The target is a DinB-like domain-containing protein from an Anaerolineales bacterium.

Target sequence: MESLSIFQGNRGYIERVIGSLSDEQMLAMSDGFDNNIAWNLGHLIVVQQSLIYRLSGLDTLTSRTHVAQFSPGTSPADWKKSPNMAELRSLLTESTKKATADAQARVFETAVYTPYTTTTNFDLPTFADAINFNLYHEGLHFGAIMALRNLVK

Starting binder: SSDDEIEKELEEKFKKFLQQDKQDVFLLMNSIIMVFLGKKISPRIQKFLYKLAEQIPDPNQRKKFKDHLKILFKVMSSN

Predicted starting complex, target first:
């Protein structure tokens, strides 16, 4: 399945970049940005879990704390406590492994998908639409991570 | 020049998209984002992307693409 191959490739690249960064670099705030690398990483994971799992009536790997820290409309300025970075790094790996395994086991073919409209007024009437939107959305936030990486020491 | 190389890559992404039986602008956007990893998107390139967007035949897909270009430029640039 072409979309799974793209997901795996993109996640592999994300994992390599994140693996090269310290927690301090990921939490650093840079001039001209309202968020940081840690937020963009948590955000792409939380949204992937929402679009692919929650909309399919399936349990997510994300906690209520993850949702509170990383959902659309949040920022590091709103954090009462810094994210648990070991947990966030593990979540990247585990969300990738689980999505890959579930796709290969055809888990989503028997799930009941709930049509969704994004905050930018995009209709996602089918699971395939949610998949393709998520690929774009992860790419977008990975692009932000790469821009921020150029600024951190 | 660097922008010349980027324009060539973007043209190839659009060519592939236009040849597909089912055209999905989100897959196109993902491929475009991969061109820009770690790079600034210059005003020249922004204008070029809007020019290329006019090649998208379906009006609804073309509007989706243009709306998401605005988001892309905001997210990949400083605030």
């Amino acid at each position: 399945m072409e979309s799974l191959s793209i997901f795996q490739g993109n996640r592999g690249y994300i994992e390599r970049v994140i693996g090269s960064l310290s927690d301090e670099q990921m939490l650093a705030m840079s001039d001209g940005f309202d968020n940081n690398i840690a937020w963009n990483l948590g955000h792409l994971i939380v949204v992937q879990q929402s679009l692919i799992y929650r909309l399919s009536g399936l349990d997510t790997l994300t906690s209520r704390t993850h949702v509170a820290q990383f959902s659309p409309g949040t920022s590091p300025a709103d954090w009462k406590k810094s994210p648990n970075m070991a947990e966030l790094r593990s979540l990247l790996t585990e969300s990738t492994k689980k999505a890959t395994a579930d796709a290969q086991a055809r888990v989503f073919e028997t799930a009941v998908y709930t049509p969704y409209t994004t905050t930018t007024n995009f209709d996602l009437p089918t699971f395939a639409d949610a998949i393709n939107f998520n690929l774009y959305h992860e790419g977008l936030h990975f692009g932000a991570i790469m821009a921020l990486r150029n600024l951190v020491k | 020049s660097s922008d010349d190389e980027i324009e060539k890559e973007l043209e190839e992404k659009f060519k592939k998209f236009l040849q597909q039986d089912k055209q999905d602008v989100f897959l196109l956007m993902n491929s475009i984002i991969m061109v820009f990893l770690g790079k600034k998107i210059s005003p020249r390139i922004q204008k070029f992307l809007y020019k290329l967007a006019e090649q998208i035949p379906d009006p609804n897909q073309r509007k989706k693409f243009k709306d998401h270009l605005k988001i892309l430029f905001k997210v990949m640039s400083s605030n």

All structures and effects on binding here are computed rather than measured, and may be mistaken.

What happens with tyrosine in place of Phe26, in the binder's second helix, and alanine in place of Ser77, in its tail?

Prediction: The pair is predicted to be harmful. Phe26 nestles among the target's Phe122, Asn132, Phe133 and Tyr136. Tyrosine loses Phe122, perhaps because its hydroxyl suits this largely aromatic patch poorly, while Ala77 gives up a faint touch on target Phe33. The starting binder remains the working design.

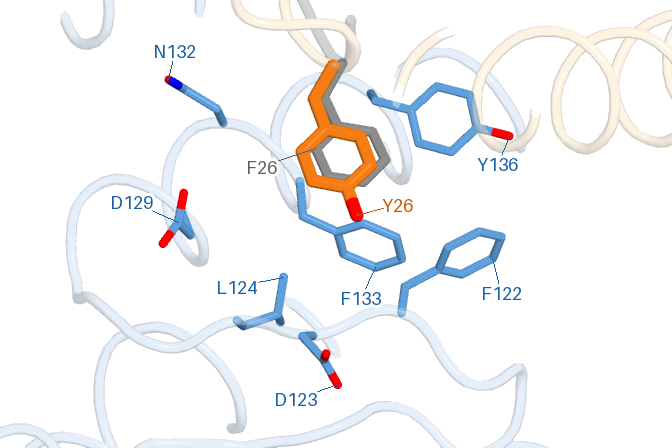
Tyrosine (orange) in place of Phe26 (gray), with target residues in blue, including Phe122, Phe133 and Tyr136. Throughout, dashed lines are the polar contacts of just the one model drawn; only those that persist from model to model count as bonds in the text.

How about leucine in place of both Phe26 and Val75, the latter in the fourth helix?

Prediction: This comes out far behind. Leu26 keeps the phenylalanine's partners, but Leu75 holds only target Leu140, where valine also meets Ala144. The binder's Asp24 and Asn30 lose their hydrogen bonds to the target too, suggesting a wider shift in fit. Neither change is kept.

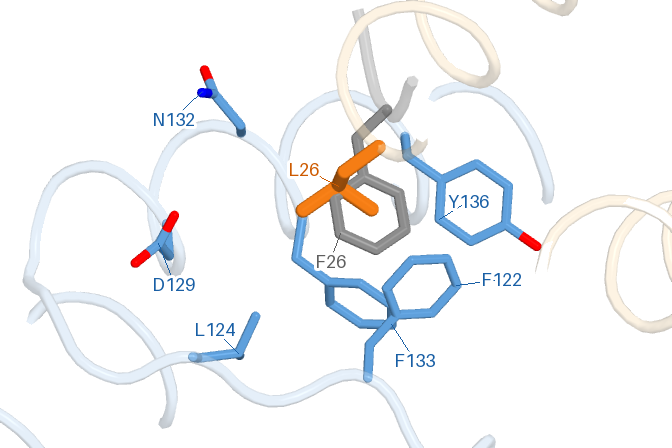
Leucine in place of Phe26, near target Phe122, Asn132, Phe133 and Tyr136.

What follows from valine in place of Ile33, in the second helix, and aspartate in place of Lys64, in the fourth?

Prediction: The combination is predicted to be severely damaging and is dropped. Ile33 lies against target Tyr136, Gly139 and Leu140, and Lys64 against Phe122. The altered binder cannot be placed reliably on the target, so lost nonpolar packing and the reversed charge are only possible causes.

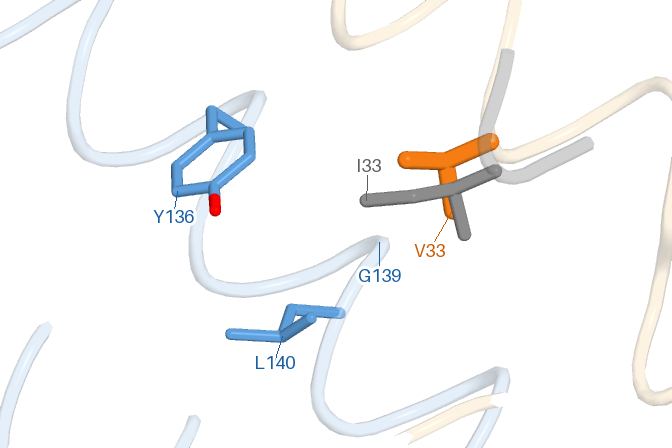
Valine in place of Ile33, with target Tyr136, Gly139 and Leu140.

What of methionine in place of Leu37, in the loop after the second helix, and alanine in place of Val75?

Prediction: Together they are predicted to be deleterious, and both are discarded. Met37 trades target Tyr13 for Gly143 while keeping Phe142 and Met146. Ala75 loses Leu140 and Ala144 and only grazes Ala147, probably being too short to cover that nonpolar surface.

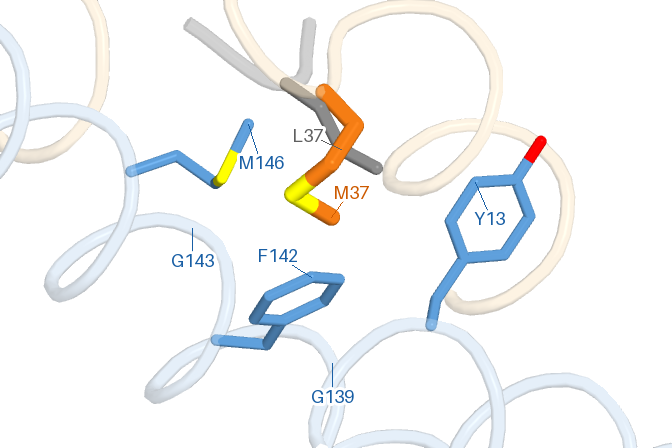
Methionine in place of Leu37, near target Tyr13, Phe142, Gly143 and Met146.

How does the binder fare with tyrosine in place of Asn30, in the second helix?

Prediction: This change is predicted to be beneficial and enters the working design. Asparagine hydrogen-bonds to target Asn10 and touches Leu135, whereas tyrosine spreads over Ile6, Tyr136 and Gly139. Glycine leaves room on a helix surface, and filling it with a ring plausibly outweighs the lost hydrogen bond.

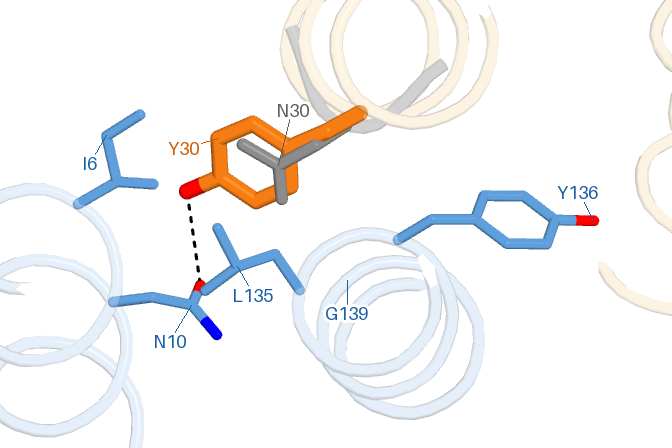
Tyrosine in place of Asn30, with target Ile6, Asn10, Leu135, Tyr136 and Gly139.

With Tyr30 present, what does methionine do in place of both Leu37 and Lys64?

Prediction: The pair is predicted to be neutral, so the working design stands. Met37 leaves target Tyr13, keeps Phe142 and adds Gly143 and Met146. Met64 rests on Phe122 as lysine does, suggesting that either long, flexible side chain can supply this contact.

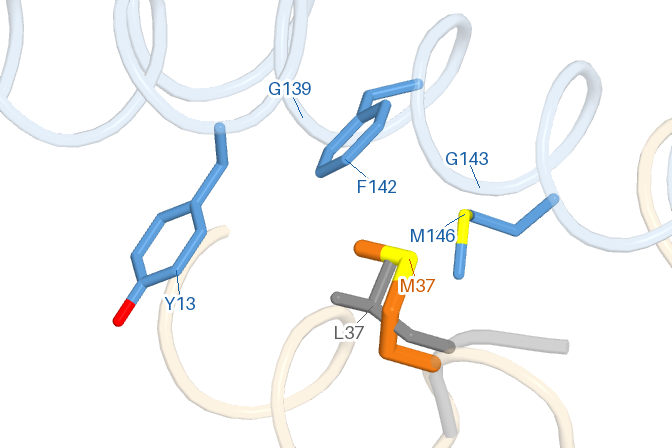
Methionine in place of Leu37, beside target Tyr13, Phe142 and Met146.

And asparagine in place of Leu37, with leucine in place of Tyr50 in the third helix?

Prediction: This version comes out behind and is set aside. Asn37 hydrogen-bonds to target Tyr13 but gives up leucine's packing against that ring and Phe142. Position 50 has no lasting target contact either way. The lost packing is a likely cause, though an effect on the binder's fold remains possible.

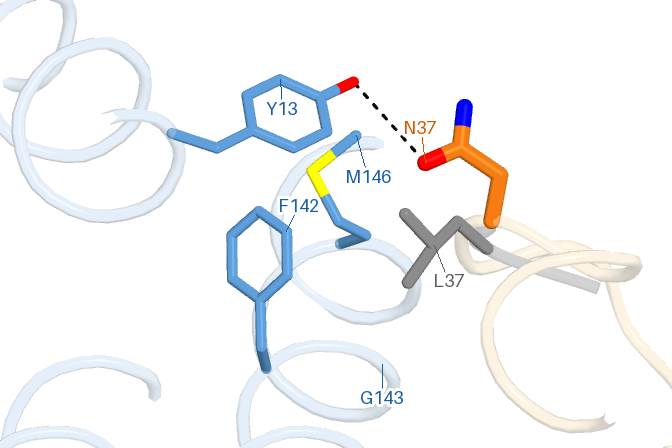
Asparagine in place of Leu37, near target Tyr13 and Phe142.

What comes of histidine in place of Asp24, in the loop before the second helix, plus methionine in place of Leu37?

Prediction: These changes are predicted to be harmful and are not kept. Asp24 hydrogen-bonds to target Asn132, which histidine hardly reaches. Met37 again swaps Tyr13 for Gly143 and Met146. Since it is tolerated alongside Met64, suspicion falls on the missing hydrogen bond.

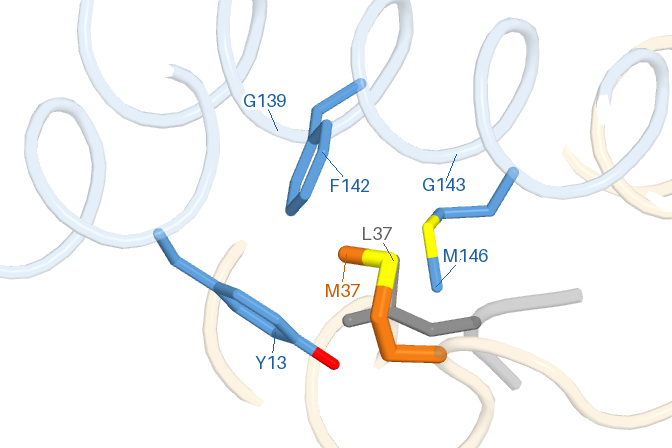
Methionine in place of Leu37, with target Tyr13, Phe142, Gly143 and Met146.

What about arginine in place of Ser31, in the second helix, and asparagine in place of Ser78, in the tail?

Prediction: The pair comes out ahead, and both join the working design. Ser31 has no stable partner on the target, but the long, positive arginine forms a salt bridge with Glu2. Asn78 only brushes target Gly32 and Phe33, where serine sits against Phe33. The salt bridge is an appealing explanation, but this round does not separate the changes.

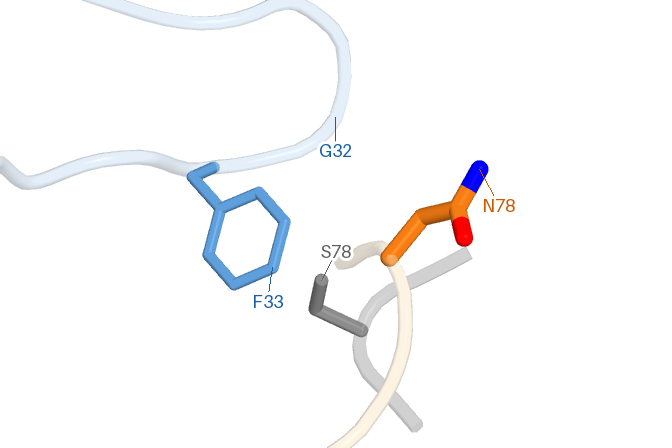
Asparagine in place of Ser78, beside target Gly32 and Phe33.

How do phenylalanine in place of Leu37 and isoleucine in place of Lys64 perform?

Prediction: They are predicted to be strongly deleterious and are dropped. Phe37 meets the same target residues as leucine: Tyr13, Phe142 and Met146. Ile64 keeps Phe122 but loses the hydrogen bond that lysine now makes to the backbone of target Asn121. That loss, or the ring's extra bulk, could be responsible.

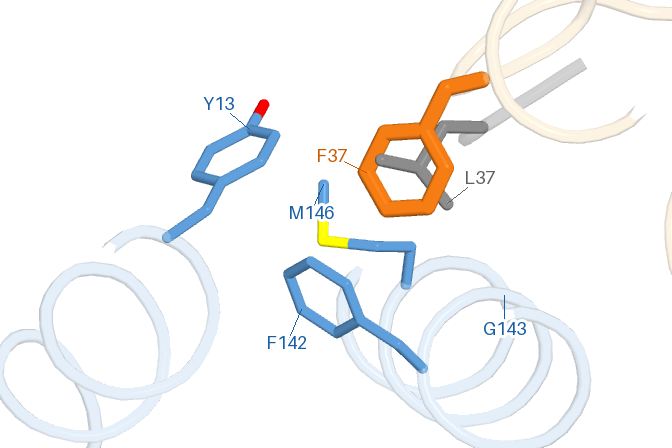
Phenylalanine in place of Leu37, near target Tyr13, Phe142 and Met146.

What if the binder has lysine in place of Leu37 and serine back in place of Asn78?

Prediction: This is predicted to be damaging, and the working design stays. Ser78 regains its contact with target Phe33, but Lys37 loses Tyr13 and Phe142 and scarcely reaches Met146. A charged side chain seems ill suited to this hydrophobic patch.

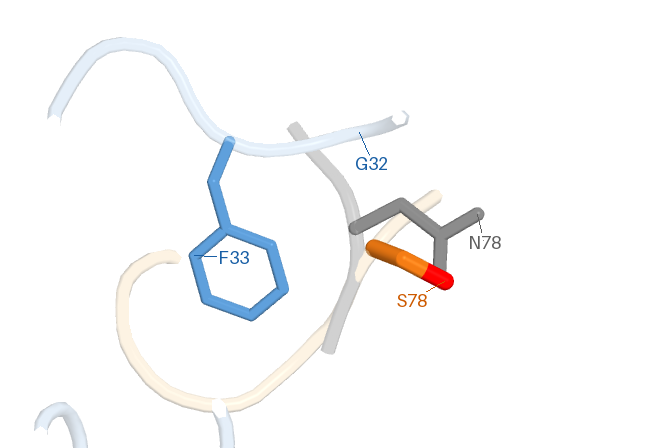
Serine in place of Asn78, with target Gly32 and Phe33.

What is the effect of glutamate in place of Asp21, in the loop before the second helix?

Prediction: The change is predicted to be neutral and is not adopted. Neither residue makes sustained contact with the target, and the charge is the same.

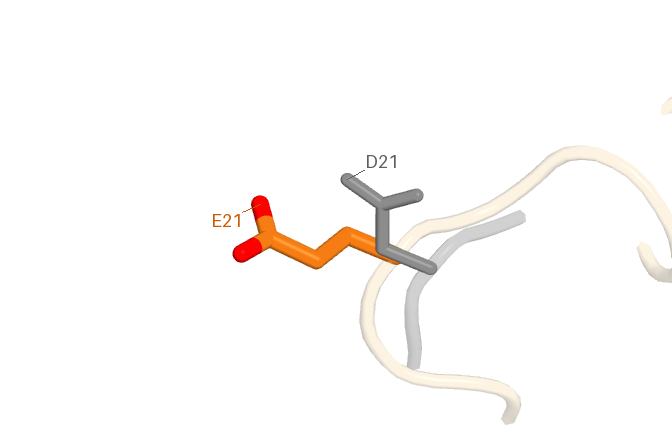
Glutamate in place of Asp21, with no target residue near enough to draw.

What results from leucine in place of Phe26, this time with tyrosine in place of Ser77?

Prediction: The pair is predicted to be harmless, without a gain, and is not carried forward. Leu26 holds target Phe122, Asn132 and Phe133 but loses Leu124. Tyr77 skims Phe33, as serine does, and also Ala147. Leucine can evidently serve at 26, which hints that Leu75 contributes to the earlier large setback, although the surrounding sequence differs.

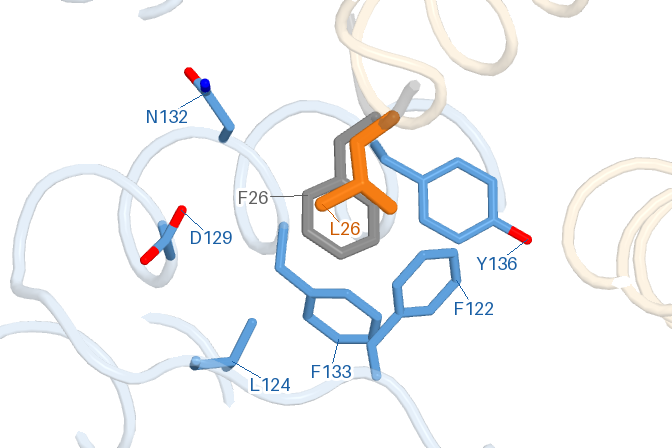
Leucine in place of Phe26, among target Phe122, Leu124, Asn132 and Phe133.

How does the design respond to glutamate in place of Asp67 and methionine in place of Leu72, both in the fourth helix?

Prediction: This pair is predicted to be advantageous, and the working design takes both. Position 67 still has no persistent target contact, and Met72 meets target Leu140 just as leucine does. Elsewhere, binder Tyr30 gains Leu135 while binder Ile71 loses Leu140. These contacts do not clearly explain the gain.

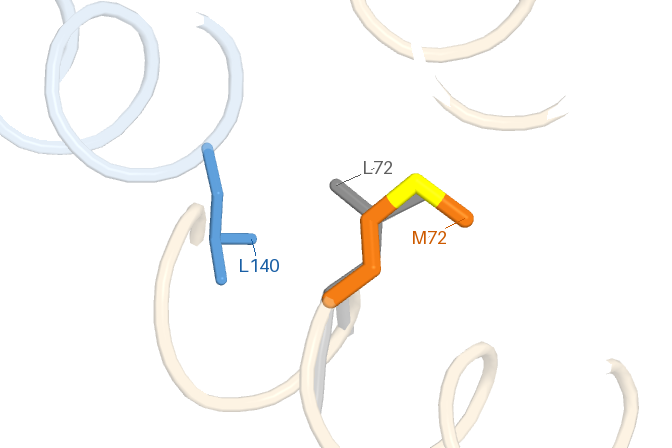
Methionine in place of Leu72, beside target Leu140.

What does phenylalanine do in place of Leu27, in the second helix?

Prediction: It comes out behind, so leucine stays. The ring keeps target Asn132 and adds Ile6 and Leu135, but binder Tyr30 loses Leu135 and Gly139. The two rings, about a helical turn apart, may compete for the same surface.

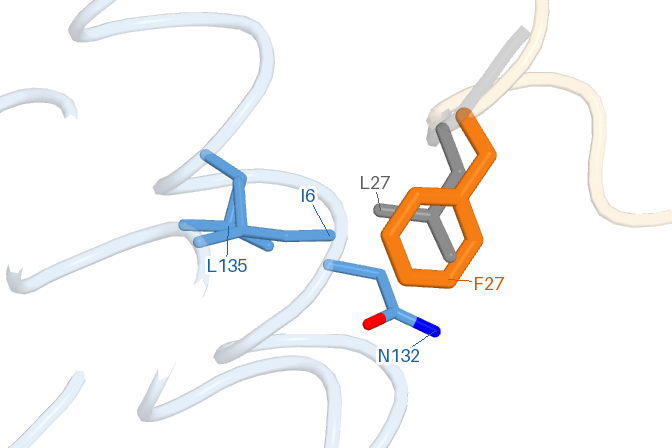
Phenylalanine in place of Leu27, with target Ile6, Asn132 and Leu135.

And asparagine in place of Leu27, with leucine in place of Met76 in the fourth helix?

Prediction: The combination is predicted to be harmful and is discarded. Asn27 leaves target Asn132 and only grazes Ile6, while Leu76 keeps Gly143 but loses methionine's contact with Leu140. Binder Tyr30 also loses Leu135. Thinner packing at either changed position could account for the result.

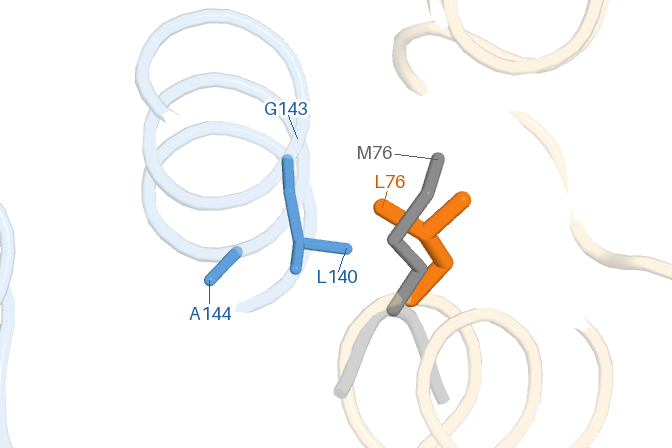
Leucine in place of Met76, near target Leu140, Gly143 and Ala144.

The best design overall carries Tyr30, Arg31, Glu67, Met72 and Asn78. It comes out far ahead of the start in the prediction, with a confidently modelled interface.

Final binder: SSDDEIEKELEEKFKKFLQQDKQDVFLLMYRIIMVFLGKKISPRIQKFLYKLAEQIPDPNQRKKFKEHLKIMFKVMSNN

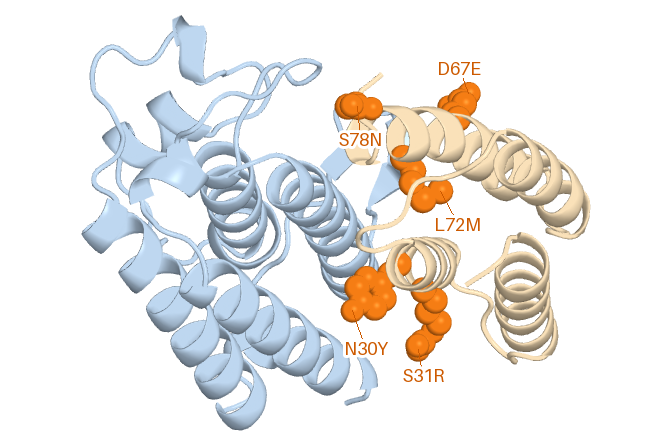
The final complex, with the target pale blue, the binder pale orange and the side chains that differ from the start as orange spheres.

The predictions favor a binder whose second and fourth helices cover the target's largely nonpolar surface around Phe122, Tyr136, Gly139 and Leu140. Tyrosine at binder position 30, lying over Gly139, is the one gain traced to a single change. Around it, the favored design has phenylalanine at 26, where leucine can be tolerated, leucine at 27, methionine at 29 and isoleucine at 33. Leucine or methionine at 37 covers target Phe142, and the binder's Met72, Val75 and Met76 gather around Leu140.

Polar contacts border this core: binder Asp24 with target Asn132, Arg31 with Glu2, Lys64 with the Asn121 backbone, and His68 with Thr120 and Tyr136. Arg31 with Asn78, and Glu67 with Met72, are supported only as pairs.

The predictions disfavor phenylalanine at 27, next to Tyr30. Less certainly, because each comes with a second change, they also argue against histidine at 24, tyrosine at 26, asparagine at 27, valine at 33, polar or aromatic side chains at 37, aspartate or isoleucine at 64, alanine or leucine at 75, and leucine at 76.